Tuning a minibinder for a HicB-like antitoxin

The starting design is a helical minibinder of 72 residues that lays its second and third helices across the strands, loops and one helical face of its target, a HicB-like antitoxin domain-containing protein from Gammaproteobacteria. All structures and binding effects here come from computation, not measurement.

Target sequence: MPSHYPAYYHFDDENDCWHIGFRDFPEFQTASYKREDIELEAQDALLTAIAIELDEGRTVPPPSSCDAAELRVPLSLLAQLKIALHNALLAQRMPKALLARKLGFNAGQMNRLLDIAYASKAEALEQALFLLGYEIRASVHLCDKQ

Starting binder sequence: MKTLEEILEEIKEKVRKRAEEVYKIYGSEKVLPLAPVYVELLEEGASSKGYLEALEDRFFRQLNELIESLEQ

Predicted complex (target, then binder):
């Protein structure tokens, strides 16, 4: 499951701002006036782009390789699981209503489970993915110091 | 039901109008580039209503942040 997406950014001398975009979501760019805000703006913009792809019913693409000049923009574990669930539903052509019935969820509960902004319980996402034939495998690694 | 092009033009008009209003109030040169930048982003990236509305929301958020800094 992809945990990061590359973000590019460049300075616009004419307007004294930084443009921020994603090769994996080429239709969406944003801007920042402060160099120090680029990482925060990129995190918010990534979630925005993904949410739009979910709403439009499109498969969220796997991340491109990150070039040396690009940012590695992280996704939360819950966001990663929601993307996986969405892509699995599309790949299997399973109606949301059918999965909701298997889970014992009403439509609102199902919509929230698929909403990248909603703080769902990981157990619900695990159960939903299990019903689609997926097993979650997780590992924890010590980060680089610095 | 509005077409994507109609939505695009409506958002561009809102962005330009709001930036003009804010410039008249505060006179800050930092306001001048916001509308042209977001108009460019809207025109280059507009493939869906969702992306257009997301750019509109980000314009207003950044403009409001600028207003807050000018009022200090």
């Amino acid at each position: 499951m992809p945990s990061h997406y590359p973000a590019y950014y460049h300075f616009d001398d004419e307007n004294d701002c930084w443009h921020i975009g994603f090769r994996d979501f080429p239709e969406f760019q944003t801007a920042s006036y402060k160099r120090e805000d680029i990482e925060l703006e990129a995190q918010d913009a990534l979630l925005t782009a993904i949410a739009i792809e979910l709403d439009e019913g499109r498969t969220v693409p796997p991340p491109s390789s990150c070039d040396a000049a690009e940012l590695r923009v992280p996704l939360s574990l819950l966001a990663q699981l929601k993307i996986a669930l969405h892509n699995a539903l599309l790949a299997q052509r399973m109606p949301k209503a059918l999965l909701a019935r298997k889970l014992g969820f009403n439509a609102g509960q199902m919509n929230r489970l698929l909403d990248i902004a909603y703080a769902s319980k990981a157990e619900a996402l695990e159960q939903a993915l299990f019903l689609l034939g997926y097993e979650i495998r997780a590992s924890v690694h010590l980060c680089d110091k610095q | 039901m509005k077409t994507l092009e109609e939505i695009l033009e409506e958002i561009k008009e809102k962005v330009r109008k709001r930036a003009e209003e804010v410039y008249k109030i505060y006179g800050s040169e930092k306001v001048l580039p916001l509308a042209p930048v977001y108009v460019e982003l809207l025109e280059e990236g507009a493939s869906s209503k969702g992306y257009l509305e997301a750019l509109e929301d980000r314009f207003f958020r950044q403009l409001n942040e600028l207003i807050e800094s000018l009022e200090q």

On the binder's second helix, P33 and V37 rest against target N15, L34 meets target Y33, and L41 lies over target Q29 and T30. In the loop that follows, S47 hydrogen-bonds to target E27. The third helix gathers Y51, A54 and L55 around target F28, while binder R58 and R61 form salt bridges with an acidic patch.

The first variant is L41N, in the binder's second helix, replacing the leucine that covers target Q29 and T30. It ranks far lower than the start, and no reliable bound arrangement emerges. A likely reason is that this partly covered spot suits a nonpolar side chain, while an amide would have to shed water without finding good hydrogen-bond partners.

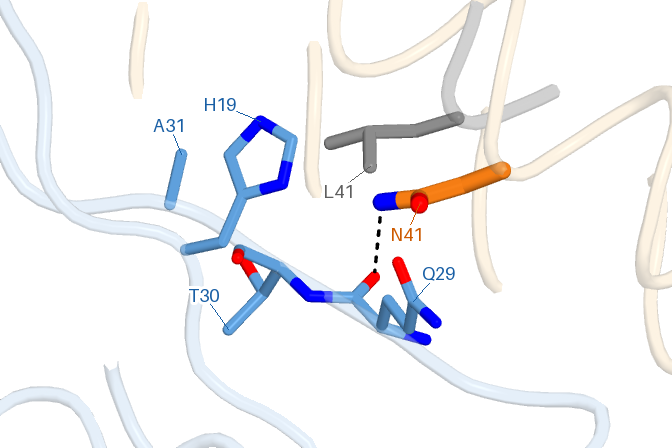
L41N beside target H19, Q29, T30 and A31, with the old side chain in gray, the new one in orange and target residues in blue. In every panel, a dashed line is a polar contact in that particular model; a bond that most other predictions lack is treated as absent in the text.

G45A changes a glycine at the end of the second helix that only grazes target E27. This variant is predicted to bind better and becomes the best design so far. The alanine also only grazes E27, but hydrogen bonds appear from binder E44 to target Q29 and from binder S48 to target E56. Alanine favors a helix more than glycine does, so it may steady the helix end and the adjoining loop.

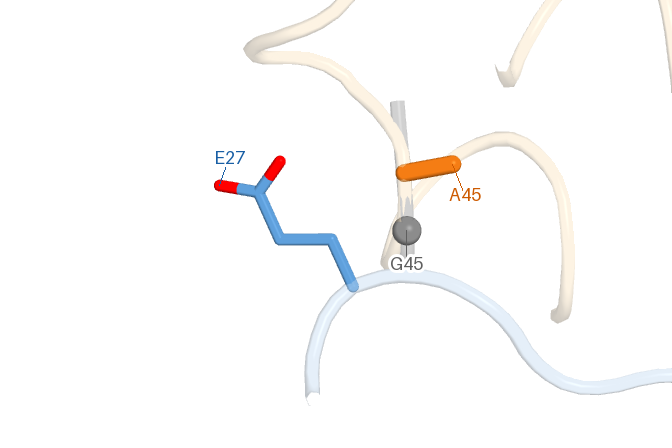
G45A next to target E27.

With A45 in place, the next variant combines Y38Q and L41Y on the second helix. The tyrosine at 38 lightly brushes target T30 and Y33, and the leucine sits against target Q29 and T30. The pair is predicted to be strongly deleterious, and the binder cannot be placed with confidence. A ring at 41 may be too bulky, or the ring at 38 may be missed, but the two effects cannot be separated here.

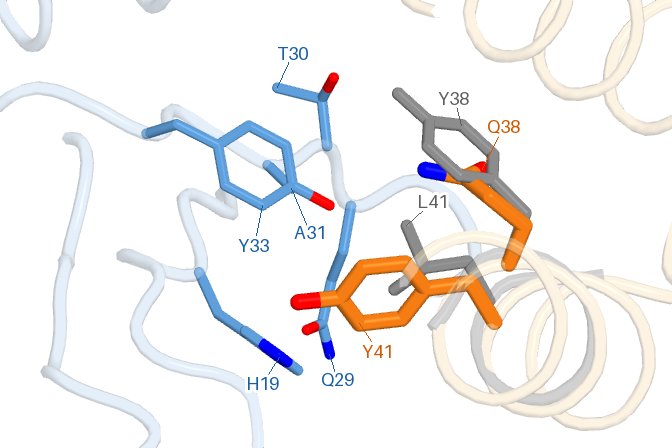
Y38Q and L41Y laid onto the earlier design's pose, near target Q29, T30, A31 and Y33.

Y51K moves to the third helix, where the tyrosine nestles among target F28, A49 and I52 and hydrogen-bonds to target E53 and the backbone of A49. By the score it is far inferior to the best design so far, with no dependable binding mode. Lysine could in principle pair with the nearby glutamates, but it probably cannot replace a broad ring on this hydrophobic patch.

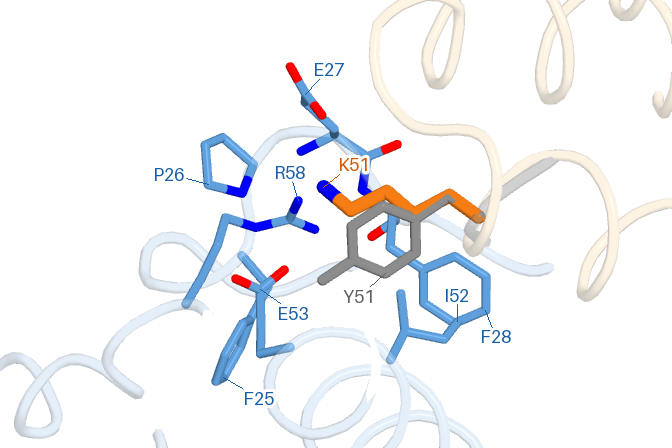
Y51K overlaid on the earlier pose, with target F25, E27, F28, I52 and E53.

Another variant pairs Y51I with Q62V. Along with that same tyrosine, it replaces a third-helix glutamine that hydrogen-bonds to the backbone of target A31 and leans on target Y33. It ranks lower. I51 touches target E27 and I52 but lacks the tyrosine's contacts with F28, A49 and E53, and V62 makes no lasting contact. Binder E44, S47 and S48 also lose their hydrogen bonds to the target. Isoleucine seems to preserve some of the packing, though either swap could account for the decline.

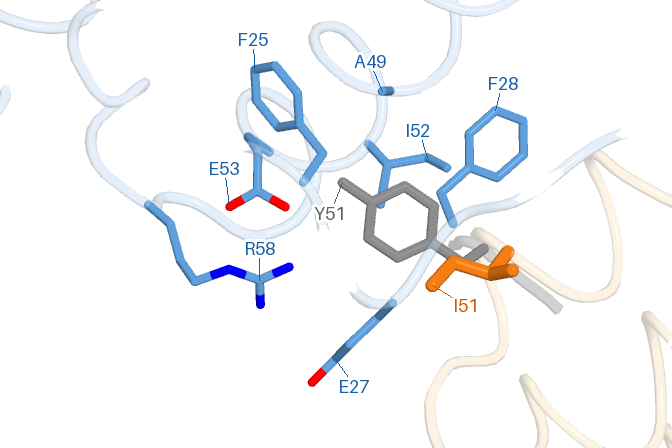
Y51I among target E27, F28, A49, I52 and E53.

L55A shortens the third-helix leucine that presses against target F28. The variant is predicted to bind much worse, and its position on the target becomes uncertain. A lone methyl group probably cannot reach the phenylalanine, which would leave a gap in the hydrophobic part of the interface.

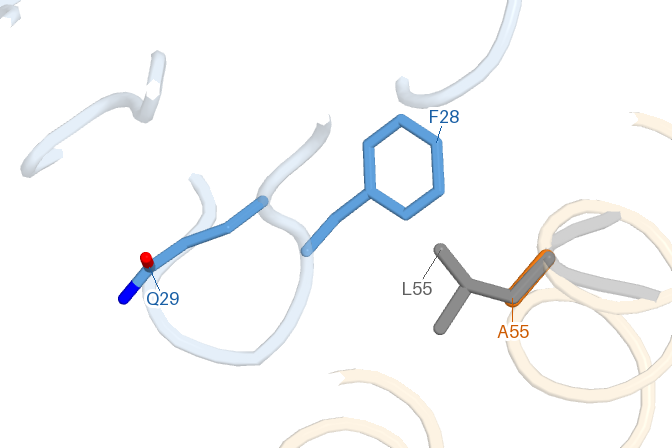
L55A superimposed on the earlier pose, beside target F28 and Q29.

S47D and Y51D come together, replacing the loop serine that hydrogen-bonds to target E27 and the tyrosine that reaches target F28, A49, I52 and E53. The result ranks far lower and yields no convincing complex. Both swaps bring negative charge toward target glutamates, and one also removes the ring, so repulsion and lost packing are both plausible causes.

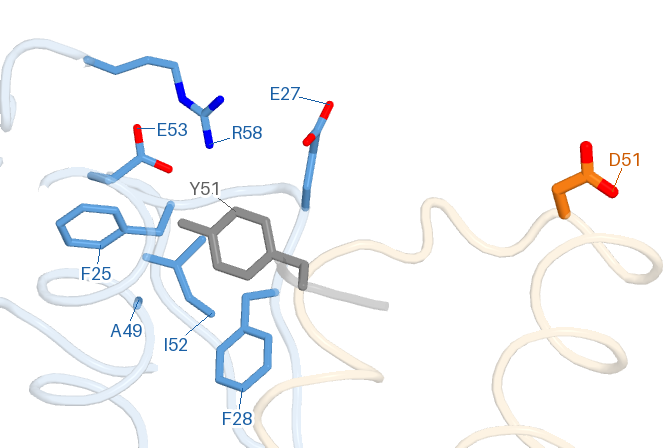
Y51D laid onto the earlier pose, facing target E27, F28, A49, I52 and E53.

Q62W puts a tryptophan where the glutamine touches target Y33 and bonds to the backbone of target A31. This swap is predicted to be deleterious. The new ring still lies against Y33, but the backbone bond is gone. Binder Y38 picks up A31 and binder L34 reaches target C17, while binder E44 and S48 lose their hydrogen bonds. The added packing apparently does not make up for the lost polar contacts.

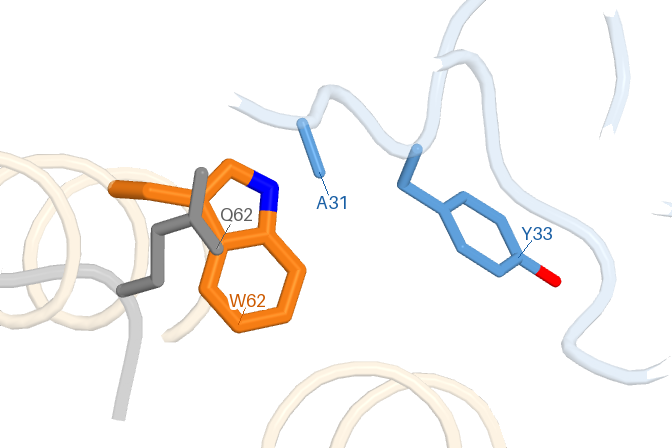
Q62W with target A31 and Y33.

The next variant carries L41A and S69E. The leucine lies over target Q29 and T30, while the serine, near the end of the third helix, has no consistent contact. The pair is superior by the score, and both swaps join G45A in the best design so far. A41 still touches target Q29. E69 forms a salt bridge with target K34 and both rests against and hydrogen-bonds to target Y33. Binder V37 now reaches target H19, and binder Y38 engages target T30 and A31, although the hydrogen bonds from binder E44 and S48 drop out. The small alanine may let the second helix settle closer while the glutamate secures the far end, but neither can be credited alone.

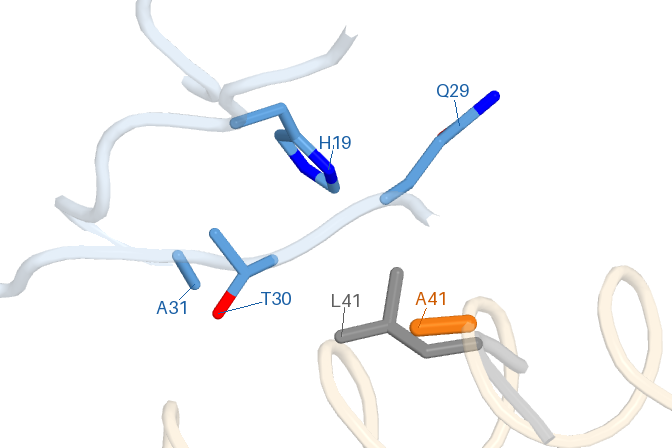
L41A near target H19, Q29, T30 and A31.

P36N replaces a proline within the second helix that makes only glancing contact with target N15. It ranks far higher and is carried forward. The asparagine hardly touches N15 either, so its own contacts do not explain the gain. Elsewhere, binder Y38 bonds to the backbone of target A31, and binder S48 and the backbone of G50 bond to target E56. Binder Y51 loses contact with target E27, as does A54 with target F28. Proline lacks the backbone hydrogen that helices use for bonding, so removing it may let the helix adopt a better-fitting shape.

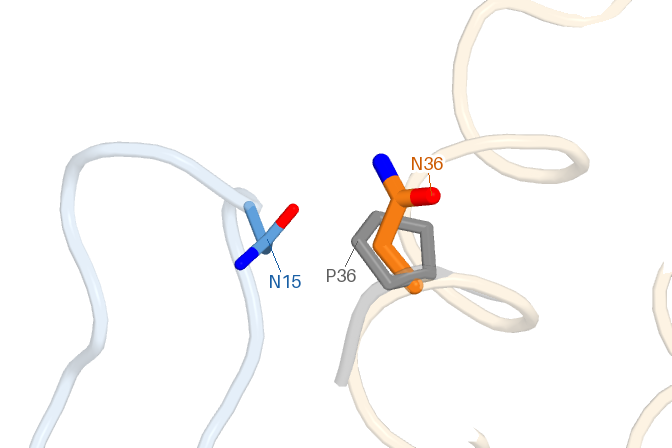
P36N beside target N15.

One turn earlier, P33N changes a proline that rests on target N15. The swap is predicted to be beneficial and becomes part of the best design so far. N33 keeps that contact and adds a hydrogen bond to the N15 backbone. Binder N36 now bonds to target N15 too, while V37 gains contact with target A31 and Q62 with target Y33. The two asparagines seem to give this target loop polar partners that prolines could not supply.

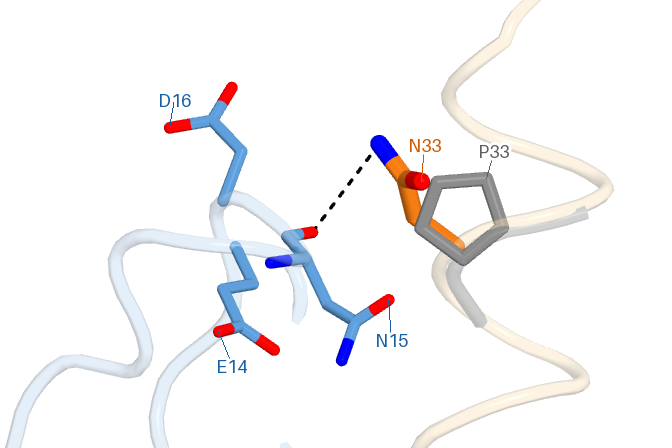
P33N alongside target E14, N15 and D16.

R58E reverses a charge in the middle of the binder's third helix. The arginine forms salt bridges with target E41 and D44, hydrogen-bonds to target T30 and the E41 backbone, and lies against target T30 and A45. Predicted binding is far worse, with no trustworthy placement of the binder. Glutamate would forfeit the salt bridges and face two acidic side chains, which probably explains the large drop.

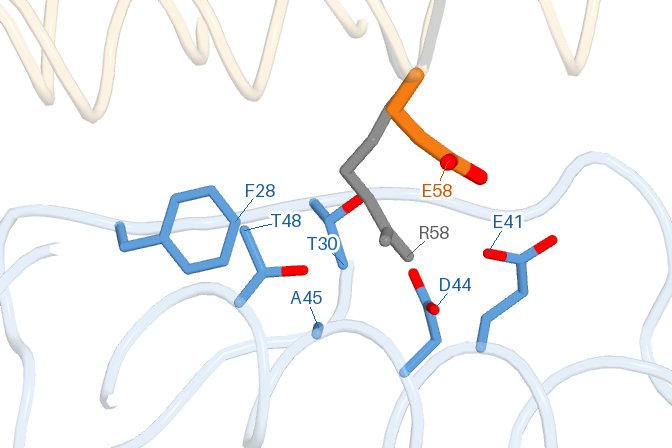
Binder R58E overlaid on the earlier pose, with target T30, E41, D44 and A45.

G50V and Q62D are tried together. The glycine, at the start of the third helix, bonds through its backbone to target E56. The glutamine by now bonds to target E41 as well as the backbone of target A31, and touches target Y33. The variant is far inferior by the score and finds no clear docking position. Valine may crowd the turn into the helix, and aspartate may be both too short for A31 and repelled by E41. Either could be responsible.

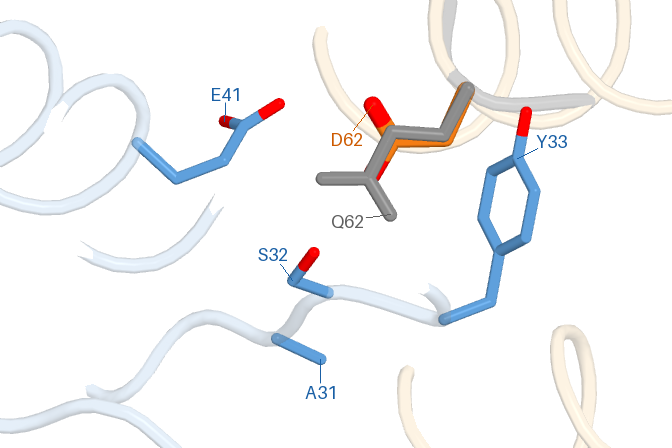
Q62D set onto the earlier pose, near target A31, S32, Y33 and E41.

Y51P returns to the tyrosine that sits among target F28, A49 and I52 and bonds to target E53. It ranks far below the best design so far, and the bound structure is uncertain. Proline offers neither the aromatic surface nor the hydroxyl, and their loss is the likely cause, perhaps compounded by a change in the local backbone.

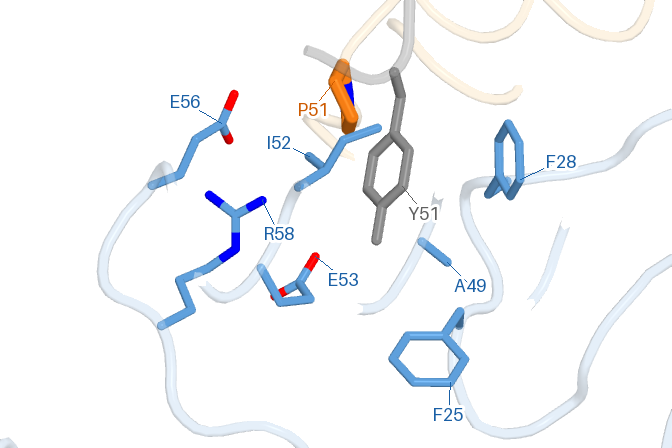
Y51P superimposed on the earlier pose, among target F28, A49, I52, E53 and E56.

Y38S trims the second-helix tyrosine, which now lies against target A31 and hydrogen-bonds to its backbone and to target T30. The swap is predicted to be highly deleterious, leaving no well-defined complex. Serine keeps a hydroxyl, but presumably holds it too close to the helix to reach the target strand, and it has no ring to fill the space between.

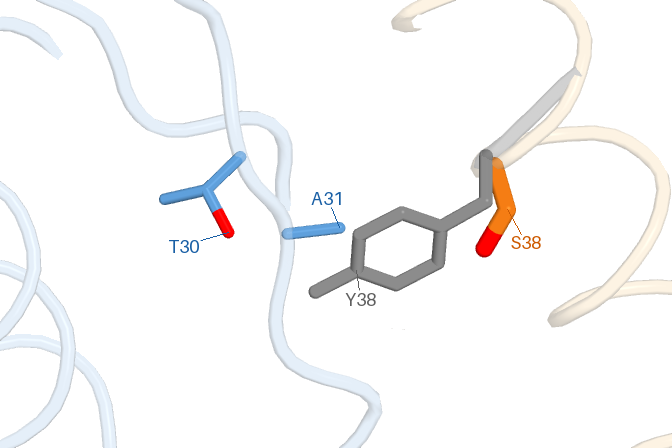
Y38S laid onto the earlier pose, opposite target T30 and A31.

Q62L substitutes a nonpolar side chain of similar size for the glutamine that contacts target A31, Y33 and E41. It is predicted to bind worse. Leucine only skims A31 and Y33 and makes neither hydrogen bond. Other contacts shift too: binder A54 regains target F28, for example, while binder N36 loses its bond to target N15. As with tryptophan, the likely shortfall is the missing amide, which can both donate and accept hydrogen bonds.

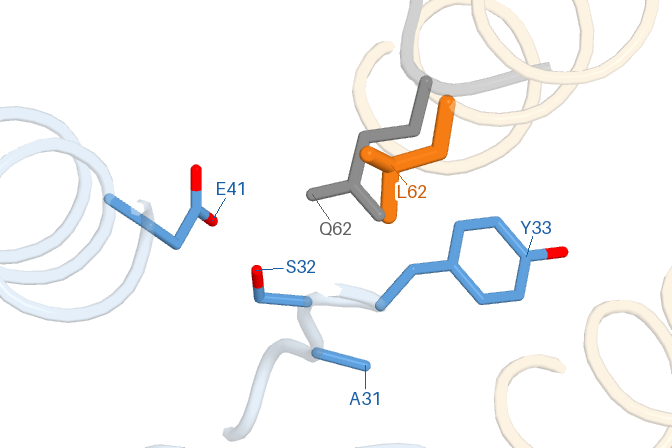
Q62L with target A31, S32, Y33 and E41.

V37H alters the second-helix valine tucked against target N15, C17, H19 and A31. This variant ranks much lower. Histidine still touches C17, H19 and A31, and even adds contact with target T30 and a hydrogen bond to its backbone. However, it no longer meets target N15, binder N36 loses its bond there, and binder Q62 comes away from target Y33. The larger, more polar ring may disturb a snug fit by more than one new bond can repay.

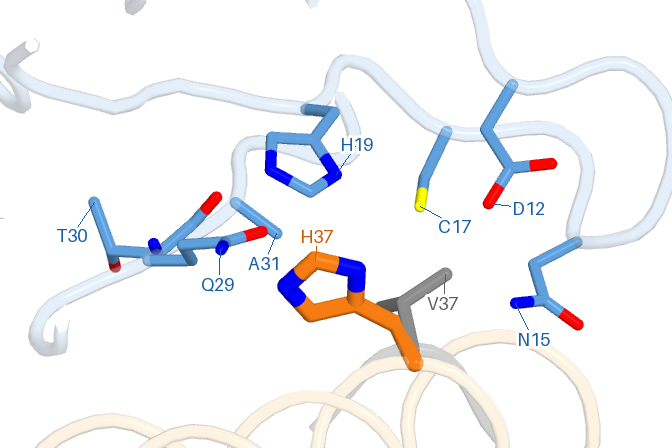
V37H surrounded by target N15, C17, H19, T30 and A31.

L55S places a serine where the third-helix leucine meets target F28. It is far inferior by the score, and the binder has no reliable seat on the target. Together with L55A, this suggests that the position needs enough hydrophobic bulk to reach the phenylalanine.

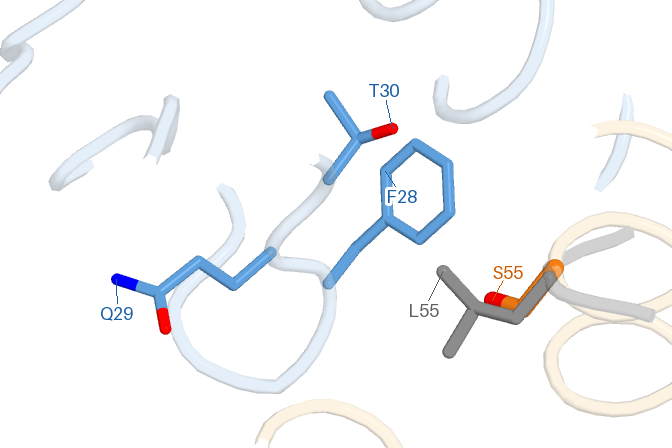
L55S overlaid on the earlier pose, beside target F28, Q29 and T30.

The best design overall carries P33N, P36N, L41A, G45A and S69E. It is predicted to bind far better than the start, and its interface is modelled with confidence.

Final binder sequence: MKTLEEILEEIKEKVRKRAEEVYKIYGSEKVLNLANVYVEALEEAASSKGYLEALEDRFFRQLNELIEELEQ

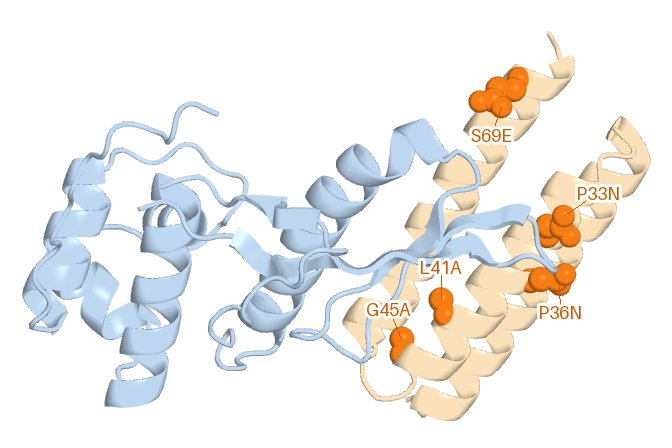
The whole final complex, with the target in pale blue, the binder in pale orange and the side chains that differ from the start as orange spheres.

Against this target, the predictions favor a third helix with tyrosine at 51 and a sizeable hydrophobic residue such as leucine at 55, both covering target F28. They favor arginine at binder 58 to meet target E41 and D44, and glutamine at 62 to bond with the backbone of target A31. On the second helix, a compact nonpolar residue at 37 and tyrosine at 38 suit the target's strands.

Around that core, the predictions prefer asparagine to proline at binder 33 and 36, near target N15, and alanine to glycine at binder 45. Alanine at binder 41 and a glutamate at 69 that reaches target K34 are favored as a pair. The changes to avoid, by the same predictions, are shrinking binder 38 or 55, giving up the ring at 51 or the amide at 62, putting histidine at 37 or asparagine at 41, and pointing new acidic side chains at the target's acidic surface around E27, E41, D44 and E53.